# An antibody Fv against a Sphingomonadales carrier domain

The surface covered by this antibody Fv is made of helices and adjoining loops, where a cluster of aspartates lies beside exposed aromatic and aliphatic side chains. It belongs to a carrier domain-containing protein from Sphingomonadales. Nothing here rests on measurement: every structure and every effect on binding is predicted.

Target sequence: MKHVSVEELVSLIDTTLCEVSGTGSLSSPVLPDSQMGEPAEWDSLAFIAVFTAVAQKYQVDLADDDAFHFTSVPTMHAFLNEVL

Starting binder: VH: DVQLQESGPSLVKPSQTLSLTCSVTGDTSGDRYWSWIRKFPGNRLEYMGYVSSRGLKSYNPSLKSRISITRDTSKNQYYLDLNSVTTEDTATYYCANLVLKYWGQGTLVTVSA VL: DIVLTQSPATLSVTPGNSVSLSCRASQSLGPFLHWYQQKSHESPRLLIKAVSGLESGIPSRFSGSGSGTDFTLSINSVETEDFGMYFCQQNFNELPTFGGGTKLEIK

In silico complex, binder last:
């Protein structure tokens, strides 16, 4: 049984946002209760990158229909621990 | 292509349970979430909830104590049960996939003594 | 709940003219804003997915735009078949909600 910690997920999101935006630091930190729009770098383009990064890291079979779980750390965390 | 069709009673008495069936046919391989939506007189749409192929469920909080959405995967059918109905539950009920691309034709349910 | 406010409530237009319908959200939605048409006695029909994505089979006179909290559905050169109700819908979180709708009617 695979468990994803909030800290692990925050780190993955932070790394992905930095990579997509091309910056070494974000306008605000990714926190356990963060959602799209805060940090500002977590925009529609970054959303796609985060979705892809999660699918790759956890080898989970994601469909487009799963996308609405990926708008915040809490909903991503709950979804991943339910399906993994 | 996916086709959805609602079935069930058109008249239900107050305090009873409204039970509807959504029958799904066609190629459902790309759809993992199945929803119920209702349209009240006056054109207000309300999302009621979904069930997923993985067993995830989510219900509108305003209905949470009264609603149950279930699935029979062997029949490709989805069921809505809404308990303790009142006249305020009179609406056209639709089933749809999650992204609301495929809709049933809708069924009007009147709650009346 | 994420509230979607559509304006105007009714829009009267002569066929051939162009119109824009507004949807405003109570919070930023990213790409999670969609547009539907519902004609009399029909089920809703998806027009625009994810703000600007034209759904297959929908005429190109329909387009979507916007970001953040402000979104627009545009219909270039309205045709008689376009009259009916238009709804925006969000699925940013686990409770999808709909706007109150805009009725597009003949002037």
């Amino acid at each position: 049984m695979k468990h994803v910690s909030v800290e692990e997920l925050v780190s993955l999101i932070d790394t992905t946002l930095c990579e997509v935006s091309g910056t070494g630091s974000l306008s605000s930190p990714v926190l356990p209760d963060s959602q799209m729009g805060e940090p500002a770098e977590w925009d529609s383009l970054a959303f796609i990158a985060v979705f892809t990064a999660v699918a790759q890291k956890y080898q989970v079979d994601l469909a487009d229909d799963d996308a609405f779980h990926f708008t915040s750390v809490p909903t991503m965390h709950a979804f991943l621990n339910e399906v993994l | 292509d996916v086709q959805l069709q609602e079935s069930g009673p058109s008249l239900v008495k107050p305090s009873q349970t409204l039970s509807l069936t959504c029958s799904v046919t066609g190629d459902t391989s790309g759809d993992r979430y199945w929803s119920w939506i209702r349209k009240f007189p006056g054109n207000r749409l309300e999302y009621m909830g979904y069930v997923s192929s993985r067993g995830l469920k989510s219900y509108n909080p305003s209905l949470k104590s009264r609603i149950s959405i279930t699935r029979d995967t062997s029949k490709n059918q989805y069921y809505l049960d809404l308990n303790s109905v009142t006249t305020e539950d009179t609406a056209t009920y639709y089933c749809a996939n999650l992204v609301l691309k495929y809709w049933g034709q809708g069924t009007l349910v009147t709650v009346s003594a | 709940d994420i509230v979607l406010t559509q304006s105007p409530a009714t829009l009267s237009v002569t066929p051939g003219n162009s119109v824009s319908l507004s949807c405003r959200a109570s919070q930023s939605l990213g790409p999670f804003l969609h547009w539907y048409q519902q004609k009399s006695h029909e089920s809703p029909r998806l027009l625009i997915k994810a703000v600007s994505g034209l759904e297959s089979g929908i005429p190109s006179r329909f387009s979507g735009s916007g970001s953040g909290t402000d979104f627009t559905l545009s219909i270039n050169s309205v045709e008689t078949e376009d009259f009916g109700m238009y709804f925006c819908q969000q699925n940013f979180n686990e409770l999808p909600t709909f706007g109150g709708g805009t009725k597009l009617e003949i002037k």

Binder residues carry the prefix HC (heavy chain) or LC (light chain), and unprefixed residues belong to the target. Numbering runs sequentially along each chain and follows no antibody scheme. Each step mutates the current lead, the best design so far, and is compared with it.

## The light-chain edge and the aspartate cluster

Step 1 introduces LC P31F in CDR-L1, where the proline rests against S44. The variant should bind more avidly than the starting design, by prediction, and becomes the current lead. The phenylalanine keeps the S44 contact and also reaches F47, probably burying nonpolar surface that the compact proline leaves exposed.

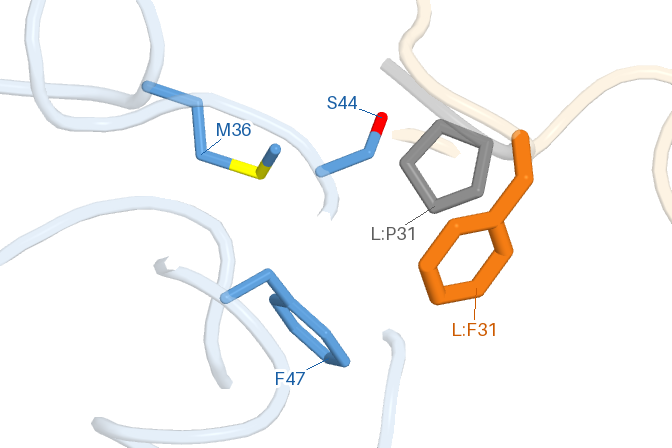
LC P31F near M36, S44 and F47, with the old side chain gray, the new one orange and target residues blue. Throughout, dashed lines are the polar contacts of just the one model drawn; a bond that most other predictions lack is treated as absent in the text.

Step 2 combines HC R32T with LC F31N. The arginine, in CDR-H1, forms salt bridges with D61 and D66, hydrogen-bonds to the D61 backbone and lies against A63; the phenylalanine covers S44 and F47. The pair is predicted to underperform the current lead and is dropped. HC T32 hydrogen-bonds to D65 and LC N31 to S44, but the pose shifts. These bonds seem a poor exchange for charge pairing and aromatic packing, though either mutation could be responsible.

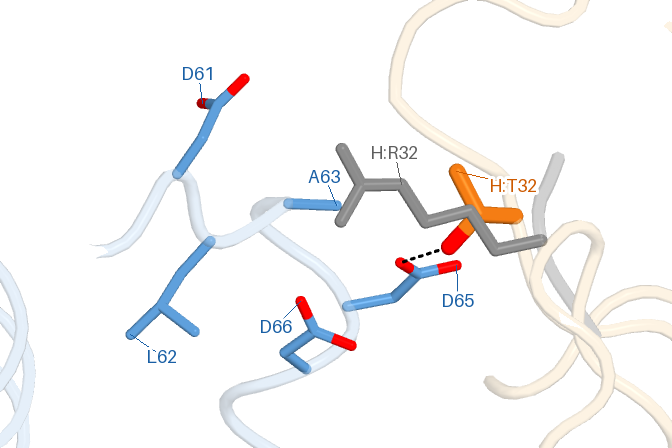
HC R32T beside D61, A63, D65 and D66.

Step 3 pairs HC Y33A with HC L98Y, in CDR-H1 and CDR-H3. Both original residues pack against D65 and F68, and the tyrosine also hydrogen-bonds to D66 and H69. This variant is expected to engage the target far less strongly than the current lead. No reliable binding mode emerges. Removing one ring may leave a cavity and adding another may cause crowding, but the effects cannot be separated.

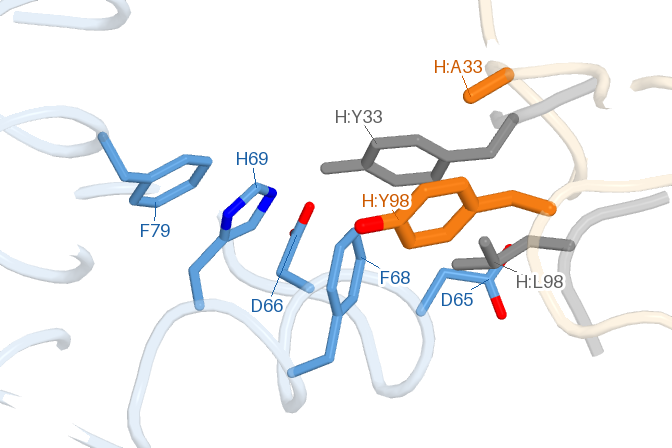
HC Y33A and HC L98Y overlaid on the lead's pose, near D65, D66, F68 and H69.

## Around F68 and the flanking loops

Step 4 makes HC Y50D and LC G30L. The tyrosine, in CDR-H2, leans on F68, while the CDR-L1 glycine only grazes S44. The modelled interface binds worse, so the lead stands. LC L30 reaches M36, but HC D50 finds no lasting partner, HC Y33 loses F68, and HC R32 loses its salt bridge to D66. Trading a ring for a carboxylate near an acidic surface plausibly costs more than the leucine supplies.

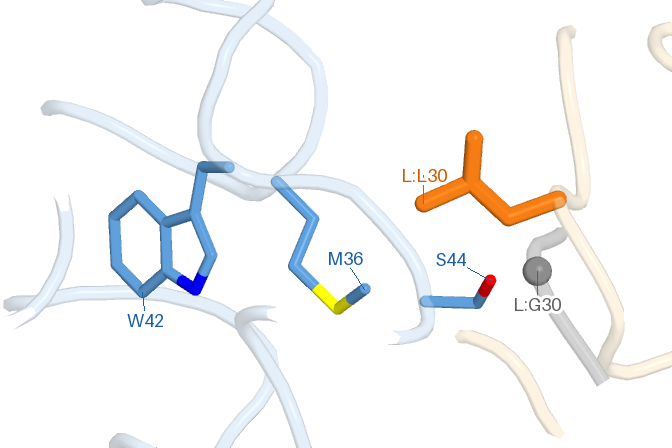
LC G30L with M36, W42 and S44.

Step 5 tests HC Y33L alone, replacing the tyrosine that packs on D65 and F68 and bonds to D66 and H69. Interaction with the target is predicted to be strongly disfavoured, and the complex has no dependable arrangement. Leucine remains hydrophobic but lacks both the flat ring and the hydroxyl, which suggests that nonpolar bulk is insufficient here.

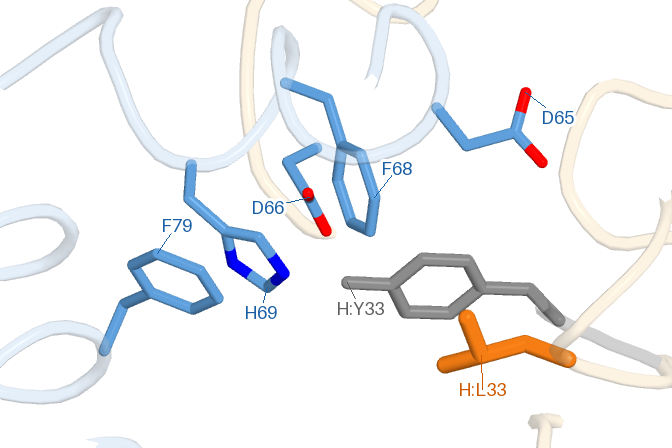
HC Y33L superposed on the lead's pose, with D65, D66, F68 and H69.

Step 6 joins HC R54F to LC F92M. The CDR-H2 arginine pairs with D66, bonds to the D61 backbone and touches V83. The CDR-L3 phenylalanine packs against Q35, M36 and T71, with a backbone hydrogen bond to T71. The prediction flags a large affinity loss, and the binder's placement becomes uncertain. One mutation removes a polar partner for D66 and the other a rigid ring; either may matter.

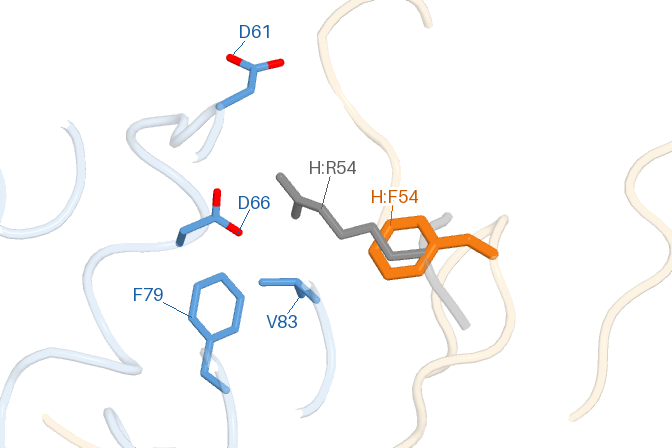
HC R54F overlaid on the lead's pose, near D61, D66, F79 and V83.

Step 7 tries HC Y33N, again at the tyrosine that contacts D65, D66, F68 and H69. The variant is expected to bind far less avidly than the current lead, with no convincing pose. Asparagine can form hydrogen bonds but is probably too short to span these residues. With the leucine result, this suggests that the site wants reach, ring packing and polarity together.

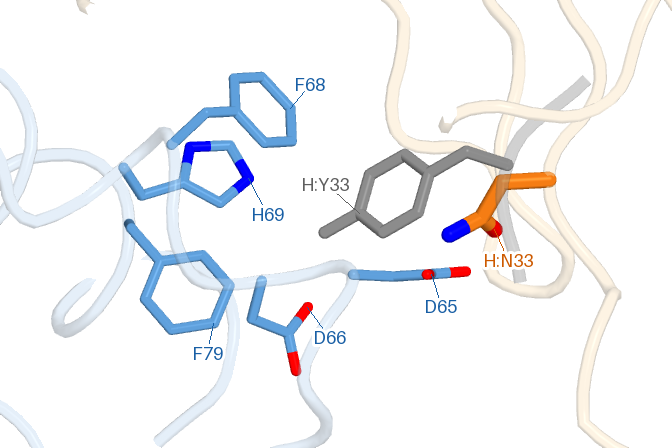
HC Y33N superposed on the lead's pose, with D65, D66, F68 and H69.

## CDR-H3 and its surroundings

Step 8 introduces HC V99P in CDR-H3, where valine just brushes D65. The variant is predicted to outbind the current lead and replaces it. The proline makes no persistent target contact. HC D31 no longer sits close to the like-charged D65, while HC R32 loses A63 and HC L98 loses D65. Eased repulsion or a stiffer loop might help, but the contacts do not clearly explain the gain.

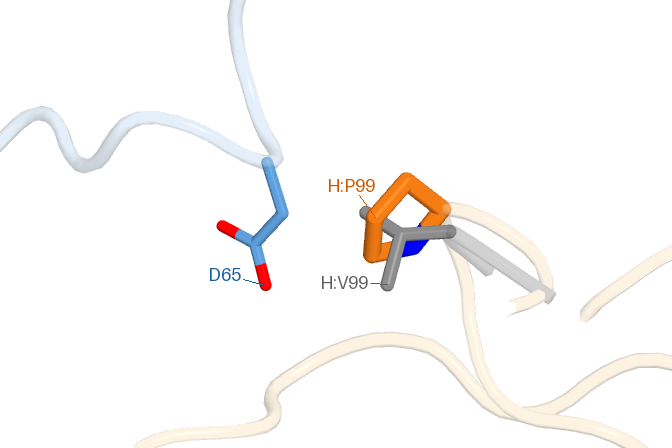
HC V99P next to D65.

Step 9 combines HC L98G with LC P96L. The leucine packs on F68, and the CDR-L3 proline has no stable contact with the target. In the model this variant engages the target more strongly, and both mutations are carried forward. Neither new residue holds a target contact. HC P99 now packs on D65 and HC R32 regains A63, yet HC D31 returns toward D65 and LC E94 loses its hydrogen bond to H69. The loops may fit better, but this mixed exchange leaves the cause open.

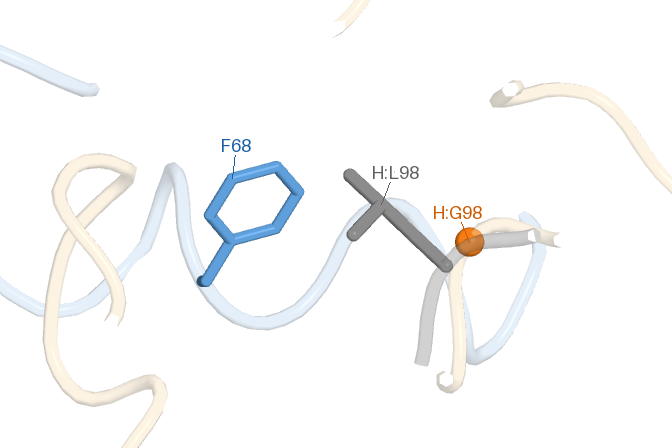
HC L98G beside F68.

## The CDR-H1 and CDR-L3 contacts

Step 10 makes HC R32N and HC Y33S, replacing the arginine that bridges D61 and D66 and the tyrosine that touches D65, D66, F68 and H69. The interface is computed to bind far worse, and the pair is dropped. Both new residues hydrogen-bond only to D65, the asparagine through a backbone bond. Short polar groups apparently cannot replace the wider network of charge pairing and packing.

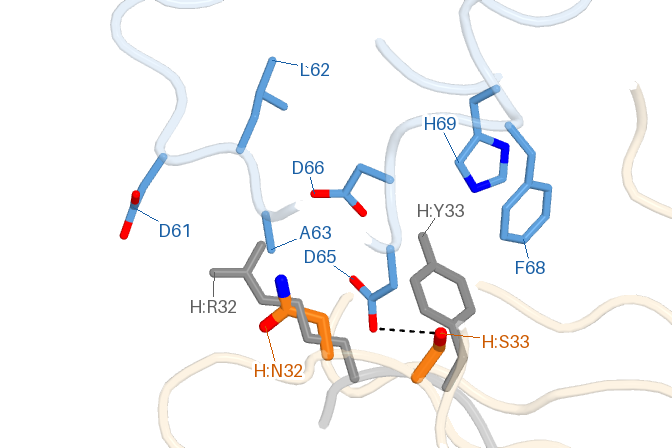
HC R32N and HC Y33S among D61, D65, D66, F68 and H69.

Step 11 pairs HC R32Y with LC N93D. The arginine holds D61, A63 and D66, whereas the CDR-L3 asparagine scarcely meets F68. Interaction is expected to be heavily disfavoured, and no trustworthy pose results. Both mutations make the binder more negative, which likely suits this acidic surface poorly.

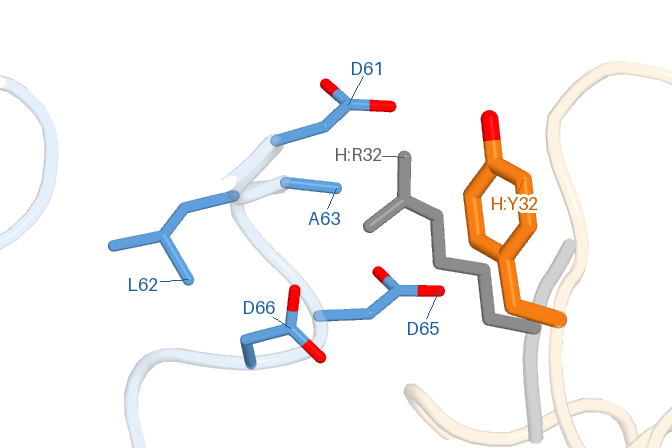
HC R32Y overlaid on the lead's pose, near D61, A63 and D66.

Step 12 tests LC F92H alone, at the ring that lies against Q35, M36 and T71. The calculation flags a steep loss of affinity, so the lead is unchanged. Histidine keeps the packing and backbone hydrogen bond at T71 but loses Q35 and M36. Its smaller, more polar ring seems unable to cover the same patch.

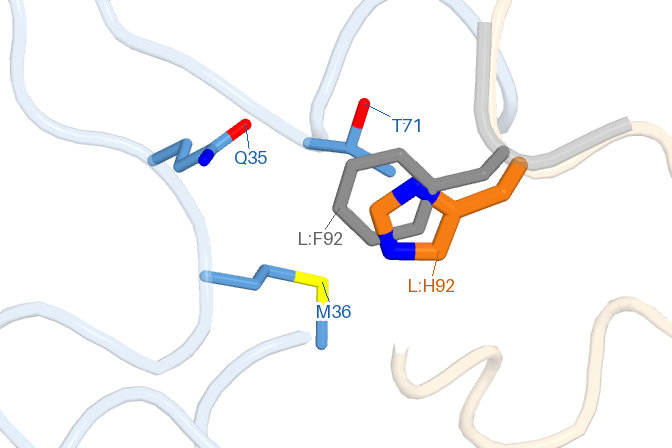
LC F92H with Q35, M36 and T71.

## Between the aspartates and the F79 helix

Step 13 combines HC R54Y with LC N91F. The arginine contacts the D61 backbone, D66 and V83, and the CDR-L3 asparagine only skims F68. The variant should bind more avidly, as modelled, and becomes the current lead. HC Y54 gives up the salt bridge and the D61 bond, but hydrogen-bonds to D66 and packs against D66, F79 and V83. LC F91 still barely reaches F68, while HC P99 gains packing there. Tyrosine looks well suited to this boundary between acidic and nonpolar surface, although LC F91 may contribute indirectly.

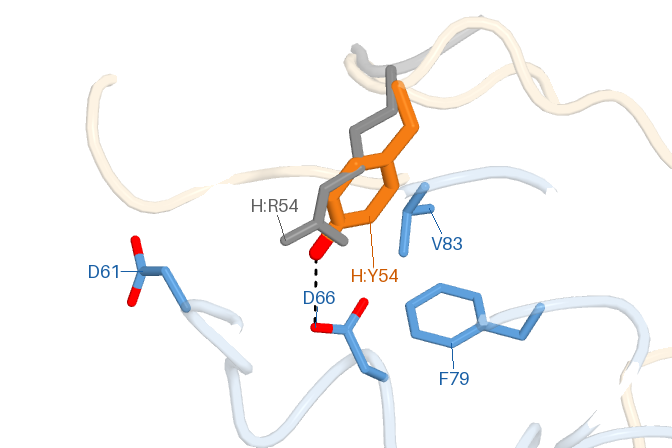
HC R54Y among D61, D66, F79 and V83.

Step 14 makes HC R32Q and LC L96Q. The arginine still bridges D61 and D66, and the leucine has no regular target contact. The pair is predicted to fall far short of the current lead, with no well-defined pose. Glutamine cannot form the arginine's salt bridges, and a polar group at LC 96 might also disturb the binder's own packing.

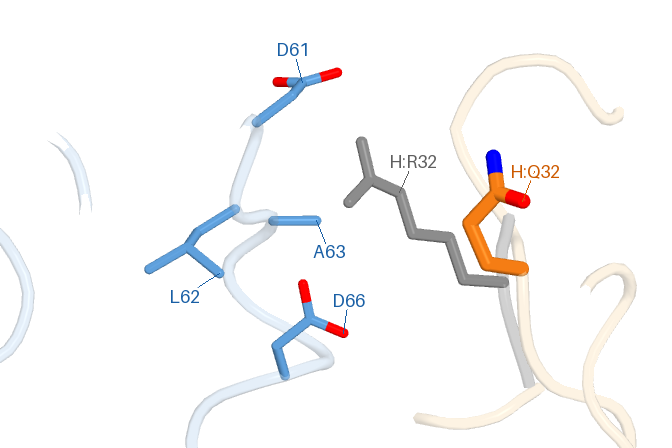
HC R32Q superposed on the lead's pose, with D61, A63 and D66.

Step 15 tests HC Y54L alone, replacing the tyrosine that contacts D66, F79 and V83. The variant is expected to engage the target much less strongly and is set aside. Leucine retains F79 and V83 but loses both packing and hydrogen bonding at D66, and HC P99 loses F68. Covering only the nonpolar side of this site appears insufficient.

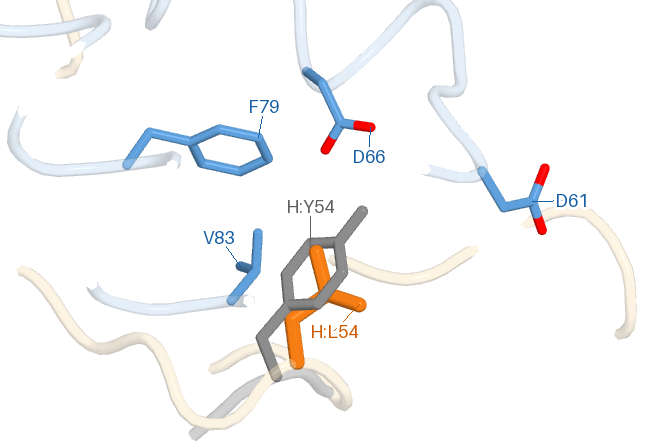
HC Y54L beside D66, F79 and V83.

Step 16 introduces HC L56E in CDR-H2, where leucine packs against F79 and E82. The predicted interface binds far worse and has no reliable geometry. Glutamate probably both weakens the nonpolar contact with F79 and repels E82.

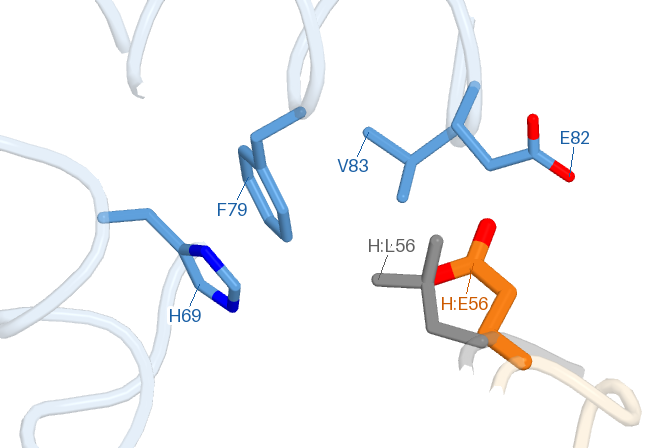
HC L56E overlaid on the lead's pose, near F79, E82 and V83.

Step 17 joins HC R32T to HC Y54F. The arginine pairs with D61 and D66, while the tyrosine bonds to D66 and packs on F79 and V83. Interaction is computed to be sharply disfavoured, and the binder cannot be placed with confidence. Each mutation removes a polar partner of D66, a plausible cause, but the role of the tyrosine hydroxyl is not isolated.

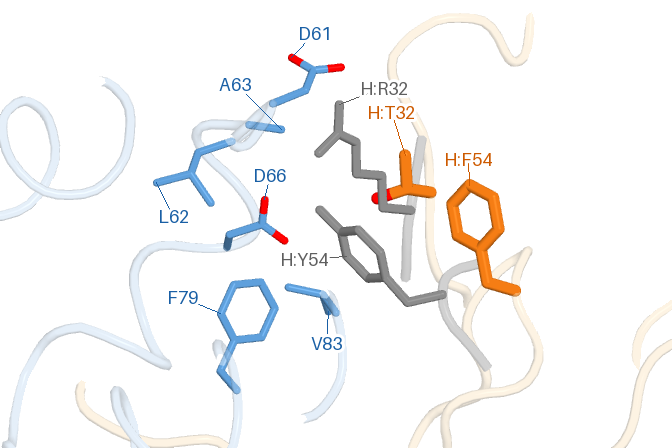
HC R32T and HC Y54F superposed on the lead's pose, with D61, D66, F79 and V83.

## What the target wants from a binder

The best design is the lead from step 13, carrying HC R54Y, HC L98G, HC V99P, LC P31F, LC N91F and LC P96L. It is predicted to bind far better than the starting design, through a confidently modelled interface.

Final binder: VH: DVQLQESGPSLVKPSQTLSLTCSVTGDTSGDRYWSWIRKFPGNRLEYMGYVSSYGLKSYNPSLKSRISITRDTSKNQYYLDLNSVTTEDTATYYCANGPLKYWGQGTLVTVSA VL: DIVLTQSPATLSVTPGNSVSLSCRASQSLGFFLHWYQQKSHESPRLLIKAVSGLESGIPSRFSGSGSGTDFTLSINSVETEDFGMYFCQQFFNELLTFGGGTKLEIK

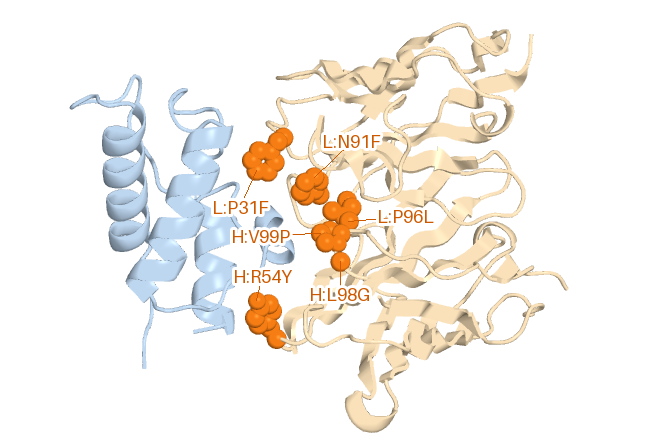
The final complex, with the target pale blue, the binder pale orange and side chains that differ from the start as orange spheres.

At the aspartate cluster, the predictions favor a long cation at HC 32 to pair with D61 and D66, although that arginine is only ever replaced alongside another mutation. They favor tyrosine at HC 33 and HC 54, where a ring packs on nonpolar surface while a hydroxyl reaches polar partners, notably D66.

Around this center they favor nonpolar coverage: phenylalanine at LC 31 for F47 and at LC 92 for Q35, M36 and T71, leucine at HC 56 for F79, and probably an aromatic ring at HC 50 for F68. Proline is preferred to valine at HC 99, and the leucine at HC 98 is dispensable, at least alongside LC L96.

The changes to avoid, on these predictions, are shortening either tyrosine at HC 33 or HC 54, making the nonpolar contacts polar, and bringing new carboxylates close to the target's acidic residues.